The target is dTDP-4-keto-6-deoxy-D-glucose epimerase from Actinomycetota.

Target sequence: MAELRSIGIDGAWIYQAQVHRDPRGHFVEWFKQDLIRRELGREFPIIQANISDSKRGVVRGIHFSISKEGQAKWITCASGSLYDVVIDLRPNSKTFKKWVGVEISAGSGTSILISEGLGHAFLSLEDDTTISYLLTSPYSPSEELAINPQDPEIGIIWPLDSLQFSKKDQEAPFLKDLIETLKKSPHSGLN

Starting nanobody, numbered sequentially along the chain: QVQLVESGGGLVQAGGSLRLSCTASGRTSSIAYMAWFRQAPGKERDRVSAIFVRYGSTWYHDSVKGRFTISRDNAKNTVYLQMNSLKPEDTAVYYCAAVEKLIVSPNDEADYWGQGTQVTVSS

Modelled complex:
Amino acid sequence: MAELRSIGIDGAWIYQAQVHRDPRGHFVEWFKQDLIRRELGREFPIIQANISDSKRGVVRGIHFSISKEGQAKWITCASGSLYDVVIDLRPNSKTFKKWVGVEISAGSGTSILISEGLGHAFLSLEDDTTISYLLTSPYSPSEELAINPQDPEIGIIWPLDSLQFSKKDQEAPFLKDLIETLKKSPHSGLN
Amino acid sequence: QVQLVESGGGLVQAGGSLRLSCTASGRTSSIAYMAWFRQAPGKERDRVSAIFVRYGSTWYHDSVKGRFTISRDNAKNTVYLQMNSLKPEDTAVYYCAAVEKLIVSPNDEADYWGQGTQVTVSS
Repeated sequence: MAELRSIGIDGAWIYQAQVHRDPRGHFVEWFKQDLIRRELGREFPIIQANISDSKRGVVRGIHFSISKEGQAKWITCASGSLYDVVIDLRPNSKTFKKWVGVEISAGSGTSILISEGLGHAFLSLEDDTTISYLLTSPYSPSEELAINPQDPEIGIIWPLDSLQFSKKDQEAPFLKDLIETLKKSPHSGLN
Repeated sequence: QVQLVESGGGLVQAGGSLRLSCTASGRTSSIAYMAWFRQAPGKERDRVSAIFVRYGSTWYHDSVKGRFTISRDNAKNTVYLQMNSLKPEDTAVYYCAAVEKLIVSPNDEADYWGQGTQVTVSS
């Protein structure tokens, strides 16, 4: 049965869909607005949908939005396998700097909801890994910031030893250098 | 349900070595990673080392890098912590911990904990 489960950071959930398999393949209803409305009391207005492919060992993130409306993400793995990481970047949150990692494989029926104000990163666990995600606002380059994925205060433990980063992510500032920016964000976390 | 049983603690002189073992039993197929934590008297519990079961990647706290080695015997569902070049500041109760497929911040949380084993390093 499909279920939505809290993961210890307010605004982040795992959705476990039922997977239907037969000799032709499988079928999953991986996003259901009525479930989000019923279980969480909110809408998830889909404005943009993205996919990307990554080789084994690629890390993308940590990324977050400072836009006024914020950006929520609904994320799944369409091919391969990935390790998805949510980071609480809200300075006034009781779980500030905490992170949760979730392995998501293609065909598992697992998705993750990351609400506004949270940071996101992932690691591709195998070649030809496809991440698919829905966004509640369009991508805005001037409003997307990055934190170094190897930040020592956040302390993410990556399940692979050999990691590859973009230049932007490799050179991203550490959390300590962004505290004032995070405090000024509309999503500084009073919940 | 998963049960964790540690062994291998004891008293050792500074510069010596110990090997801790932790055997998991029960529904062990759900374990994503295993870790060693330690807690000195009056201090908070700190993560010392971790190993991802499926991928074998390891992590070490800076205070133990180069001295401690975590490893796993998959056939026995057992994790080892080889502790070399021990120092008096390594004195603590060492706890084995396991996390299922969901990790809710590895700094101070795990789904299953062992009973702890005392390690005492004399000067």

All structures and outcomes here were computed rather than measured, with each effect judged by comparing predicted interfaces.

## Design 1: V104E/S105A

The double swap V104E/S105A, in CDR3, was predicted to bind worse than the starting nanobody. Val104 had only grazed the target's Trp99 and Val100, while Ser105 had rested against target Lys98. Neither Glu104 nor Ala105 held a steady contact. A carboxylate is probably a poor neighbour for those nonpolar side chains, though the lost serine contact could also have mattered. Both swaps were dropped.

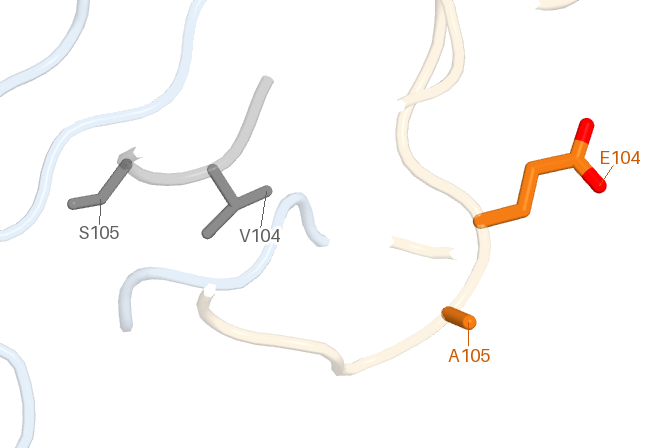
V104E/S105A with the old binder laid onto the new pose, old side chains gray and new ones orange; target residues, blue in these close-ups, are too distant to be drawn here. Only one of the repeated predictions is pictured each time, with dashes for its possible hydrogen bonds; the text follows the consensus of the predictions, so the two can differ.

## Design 2: I103V/V104F

Swapping two adjacent CDR3 residues, I103V/V104F, left the expected affinity about the same. Phe104 reached further than valine had, meeting the target's Tyr83, Trp99 and Ile157. It also took over the backbone hydrogen bond to target Gly101 from binder residue 103, which now lay against target Val100. The ring had found a hydrophobic patch, but the contacts do not explain why the pair brought no net gain. The starting nanobody remained the best design so far.

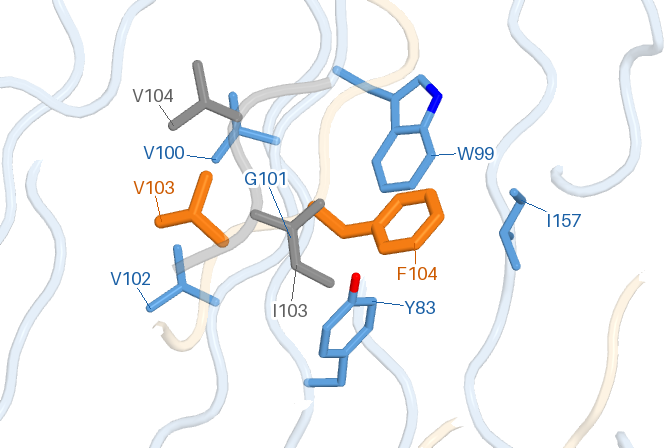
I103V/V104F, with the old binder laid onto the new pose, beside target Tyr83, Trp99, Val100, Gly101, Val102 and Ile157.

## Design 3: V104L/D108G

With V104L/D108G, again in CDR3, the nanobody was predicted to bind far better. Where valine had made only glancing contact, Leu104 settled against the target's Tyr83 and Trp99 and formed the backbone hydrogen bond to Gly101. Gly108 gave up the aspartate's salt bridge to target Lys98 and made no lasting contact of its own. Nearby, the binder's Leu102 gained a backbone hydrogen bond to target Glu103 and its Ile103 met target Val102, while its Tyr55 lost touch with target Pro159.

CDR3 thus paired more fully with the target's strand. Leucine may have anchored that arrangement, or the flexible glycine may have let the loop adopt it; the two effects cannot be separated. Both swaps were carried forward.

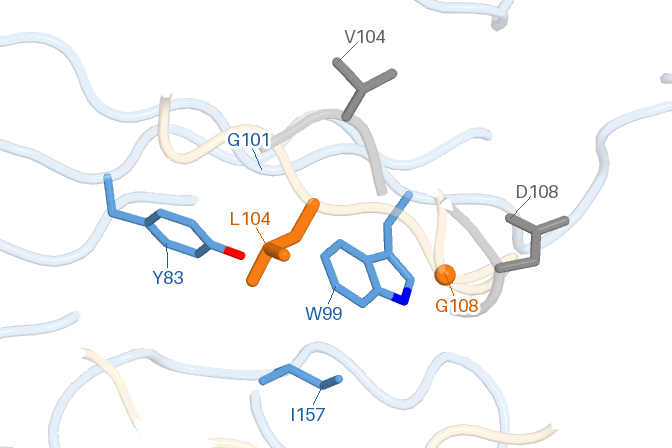
V104L/D108G, with the old binder laid onto the new pose, near target Tyr83, Trp99, Gly101 and Ile157.

## Design 4: Y55K/L102I

Y55K/L102I, one swap in CDR2 and one in CDR3, was expected to reduce affinity sharply relative to design 3. Tyr55 had hydrogen-bonded to the target's Glu103 and lain against Leu125 and Leu160. Leu102 had touched the target's Tyr83, Glu103 and Pro159, besides making its backbone bond. The variant could not be placed reliably, so its contacts are unknown. Lysine lacks tyrosine's flat face and isoleucine branches closer to the backbone than leucine, so either could have spoiled the fit. Neither was kept.

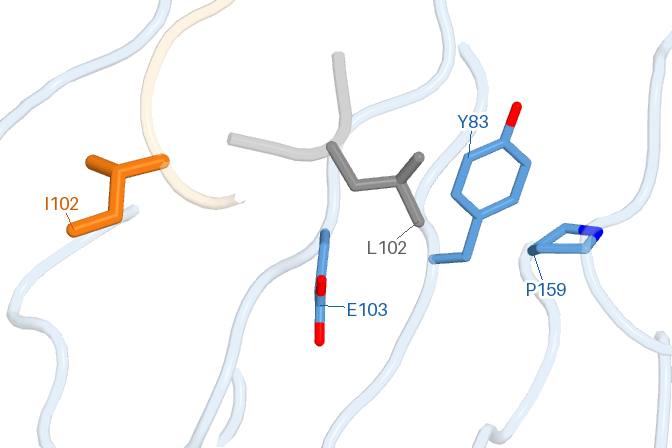
L102I, with the variant laid onto the earlier design's pose, beside target Tyr83, Glu103 and Pro159.

## Design 5: F52Y/Y55Q

The CDR2 pair F52Y/Y55Q was predicted to bind much worse, and it too was discarded. Phe52 had rested on the target's Pro159, but the variant's position was too uncertain to show what replaced that contact. Glutamine can hydrogen-bond, yet offers little to the two target leucines that Tyr55 had covered. Both designs that removed this tyrosine lost a well-defined pose, which suggests that it mattered, although each carried a second swap.

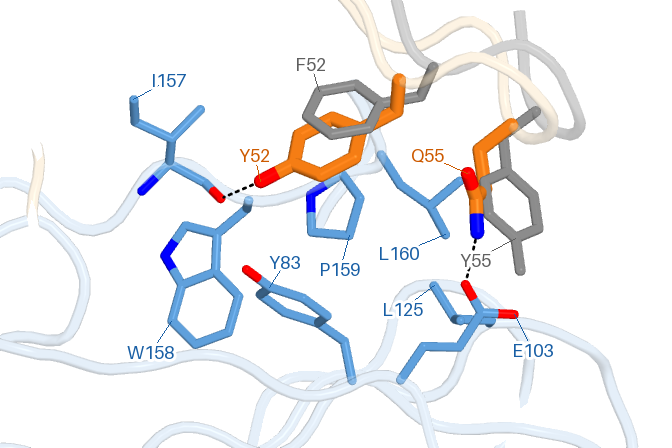
F52Y/Y55Q among target Tyr83, Glu103, Leu125, Ile157, Trp158, Pro159 and Leu160.

## Design 6: P106S

A single CDR3 swap, P106S, was expected to enhance affinity. Proline had lain against the target's Lys98 and Trp99. Serine preserved both contacts and added two hydrogen bonds to the Trp99 backbone, one from its main chain and one from its side chain. Proline has neither an amide hydrogen nor a hydroxyl to offer, so the gain probably came from extending the pairing along the target's strand. Although the binder's Leu104 slipped away from target Tyr83, this became the best design so far.

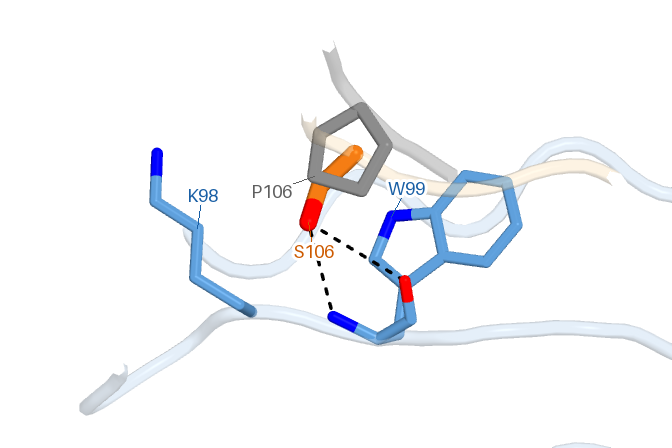
P106S next to target Lys98 and Trp99.

## Design 7: F52W

F52W, in CDR2, brought a large predicted reduction in affinity. Phenylalanine had sat against the target's Ile157 and Pro159. Tryptophan added Tyr83 and Trp158 and hydrogen-bonded to the backbone of Ile157 and Trp158, but the whole binder shifted. Its Tyr33 and Tyr55 picked up contacts and its Ser57 changed backbone partners, while its Leu102 lost both target Tyr83 and the backbone bond to Glu103. The larger ring seems to have won its contacts at the expense of CDR3. Phe52 was retained.

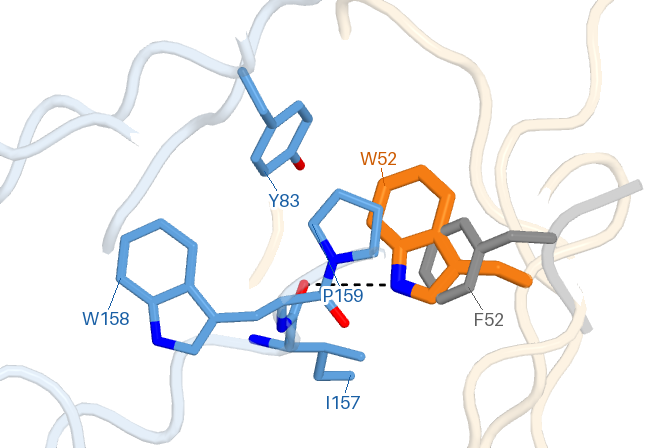
F52W with target Tyr83, Ile157, Trp158 and Pro159.

## Design 8: L102N

The CDR3 swap L102N was predicted to bind far worse than design 6. Asparagine kept the backbone bond and the contact with target Glu103, but lost leucine's hold on the target's Tyr83 and Pro159. A new contact between the binder's Ile103 and target Ile14 did not make up for it. A polar amide is probably a poor filler for the space between those two rings, and the swap was dropped.

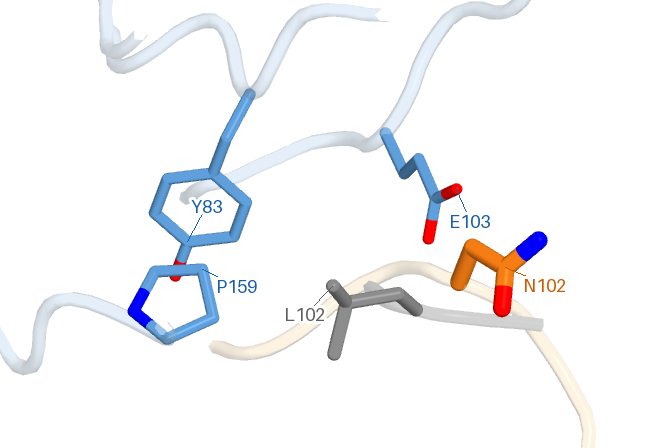
L102N near target Tyr83, Glu103 and Pro159.

## Design 9: L102K

Lysine at the same position, L102K, was expected to reduce affinity. Like asparagine, it held on to the target's Glu103 and its backbone while losing Tyr83 and Pro159. No salt bridge appeared, despite the neighbouring glutamate. The binder's Tyr55 moved against target Glu103 and its Ile103 against target Ile14. Lysine's aliphatic stem may explain why the predicted penalty was smaller than asparagine's, but design 6 remained the best design so far.

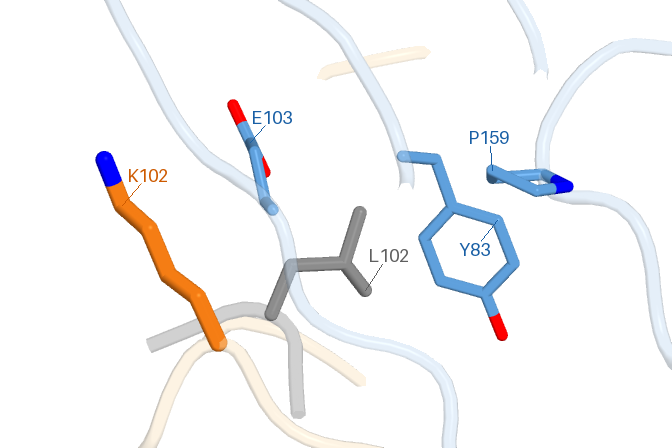
L102K alongside target Tyr83, Glu103 and Pro159.

## Design 10: R54K/V99L

Combining R54K in CDR2 with V99L in CDR3 gave a nanobody predicted to bind better. Lys54 made the same salt bridge to target Glu103 that arginine had, and binder residue 99 had no steady contact with the target as either valine or leucine. The contacts therefore do not explain the gain. Lysine might have suited the bridge's geometry, or leucine might have supported the loop from within, but neither was tried alone. Both were carried forward.

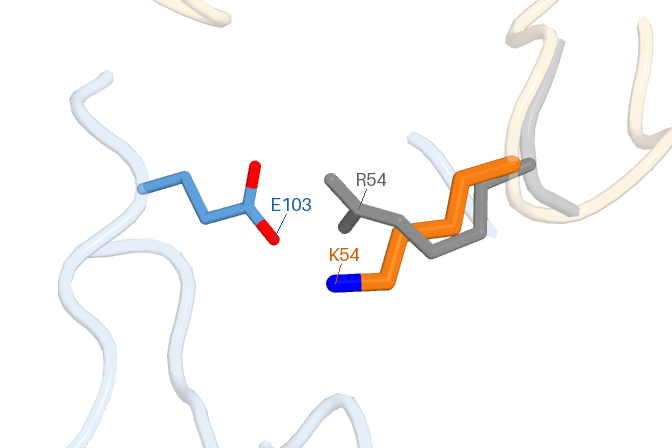
R54K facing target Glu103.

## Design 11: L102Y

With L102Y in CDR3, the nanobody was predicted to bind worse than design 10. Tyrosine kept the contact and backbone bond with target Glu103 but lost Tyr83 and Pro159, just as asparagine and lysine had. The binder's Lys101 also came close to the target's Arg5, bringing two positive charges together. Since even an aromatic ring failed to replace leucine, the site probably selects for shape as well as hydrophobicity. Leu102 stayed.

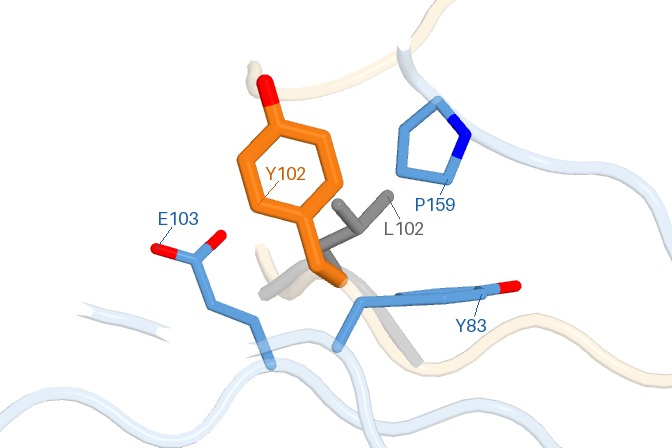
L102Y beside target Tyr83, Glu103 and Pro159.

## Design 12: F52Y/S106N

F52Y/S106N, spanning CDR2 and CDR3, was expected to reduce affinity. Tyr52 kept the target's Pro159 but left Ile157 for Leu125, and hydrogen-bonded to Glu103. The binder's Tyr55 lost its own bond to that glutamate and, along with Lys54, engaged target Glu126. Asn106 stayed against the target's Lys98 and Trp99 and hydrogen-bonded to Lys97 and Trp99, but lacked serine's backbone-to-backbone bond. Either the rearranged CDR2 or the lost strand pairing could account for the result, and neither swap was kept.

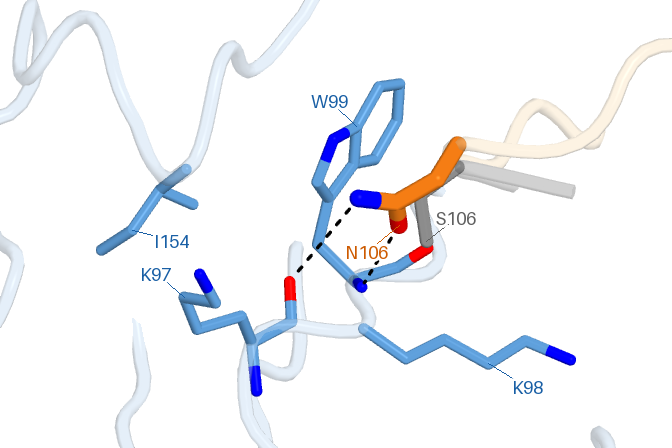
S106N with target Lys97, Lys98, Trp99 and Ile154.

## Design 13: T58A/L104A

The alanine pair T58A/L104A was predicted to bind much worse and was set aside. In CDR2, residue 58 merely brushed target Asp161 before and after. In CDR3, Leu104 had lain against the target's Trp99 and Ile157 and bonded to the Gly101 backbone, whereas alanine only skimmed Lys98, Trp99 and Val100. The pose shifted: the binder's Phe52 and Ser57 gained contacts, but its Leu102 came away from target Tyr83 and Glu103. Losing the leucine anchor is the likelier cause, though the swaps were not tested separately.

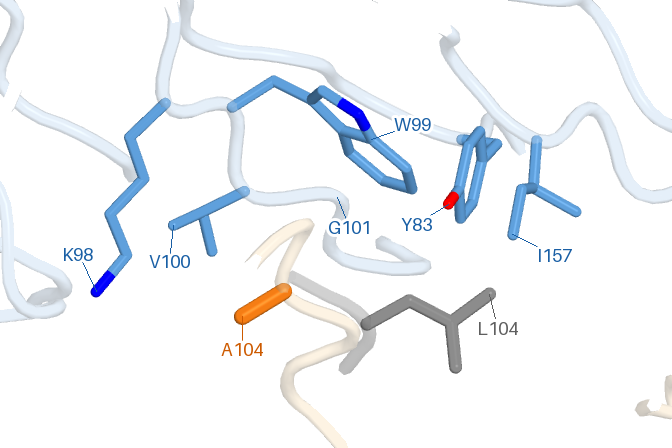
L104A near target Tyr83, Lys98, Trp99, Val100, Gly101 and Ile157.

## Design 14: W59I

Expected affinity fell with W59I, in CDR2. Both tryptophan and isoleucine touched the target's Ile157, so the contacts alone do not account for the drop. The broad indole may have covered that side chain more completely or braced neighbouring binder residues. Trp59 was retained.

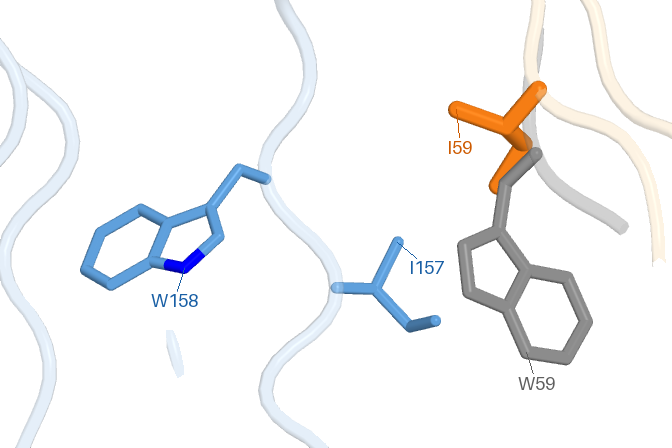
W59I beside target Ile157 and Trp158.

## Design 15: G56D/S105T

G56D/S105T was predicted to bind about as well as the best design so far. Residue 56, in CDR2, made no consistent contact as glycine or aspartate. In CDR3, Thr105 lay against target Val100 just as serine had. The added charge and methyl group apparently found nothing new to engage, and neither swap was carried forward.

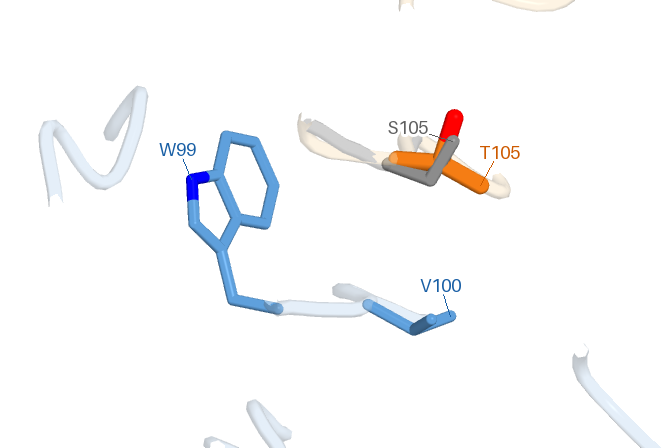
S105T next to target Trp99 and Val100.

## Design 16: V53P

The CDR2 swap V53P made no real difference to expected affinity. Neither valine nor proline engaged the target steadily, although the binder's Leu104 regained contact with target Tyr83. The loop seemed to tolerate proline's restricted backbone without profiting from it, so Val53 stayed.

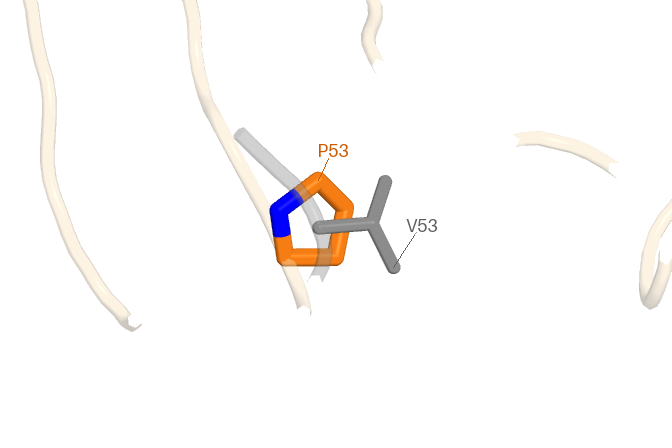
V53P, with no target residue near enough to be drawn.

## Design 17: I103M

After I103M, in CDR3, the nanobody was predicted to bind essentially as before. Isoleucine had touched the target's Val102, and the longer methionine also reached Ile7, Ile14 and Val100. The wider reach brought no benefit, perhaps because ordering a flexible side chain offset what it buried. The swap was not kept.

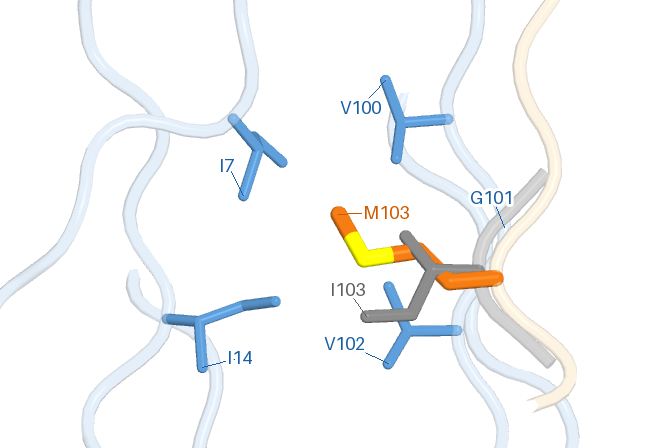
I103M among target Ile7, Ile14, Val100, Gly101 and Val102.

## What this target wants from a binder

The best design overall was design 10, carrying R54K/V99L/V104L/P106S/D108G. It had a confidently modelled interface and was predicted to bind far better than the starting nanobody.

Final sequence: QVQLVESGGGLVQAGGSLRLSCTASGRTSSIAYMAWFRQAPGKERDRVSAIFVKYGSTWYHDSVKGRFTISRDNAKNTVYLQMNSLKPEDTAVYYCAALEKLILSSNGEADYWGQGTQVTVSS

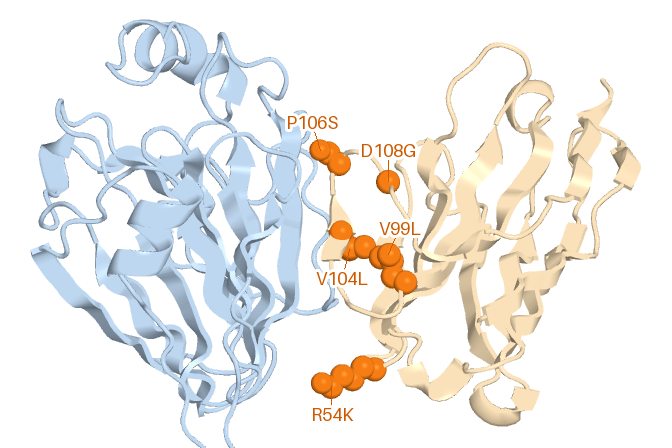
The whole final complex, with the target pale blue, the binder pale orange and side chains that differ from the start as orange spheres.

The predictions favored a CDR3 running along the target's strand, with backbone bonds from binder residues 102, 104 and 106 to target Glu103, Gly101 and Trp99, respectively. Leucine was preferred at 102, where it reached the target's Tyr83 and Pro159. Leucine also appeared best at 104, against target Trp99 and Ile157, though it was never tested alone. Position 106 favored serine, which could hydrogen-bond through both backbone and side chain.

In CDR2, the favored arrangement placed Phe52 and Trp59 on the target's Ile157, joined by framework Arg47, with Phe52 also covering Pro159. Target Glu103 took a salt bridge from Lys54 and a hydrogen bond from Tyr55. That tyrosine and Ser57 met target Leu160, and the serine bonded to the Pro159 backbone. Binder positions 53, 56, 103 and 105 tolerated some change, and the salt bridge from Asp108 appeared dispensable.

The predictions argued against polar, charged or aromatic replacements at binder position 102, tryptophan at 52 and isoleucine at 59. Less certainly, because the swaps came in pairs, they disfavored glutamate or alanine at 104, tyrosine at 52 and removing Tyr55. Extra contacts were no guarantee of higher predicted affinity, especially when they came at the cost of the strand pairing.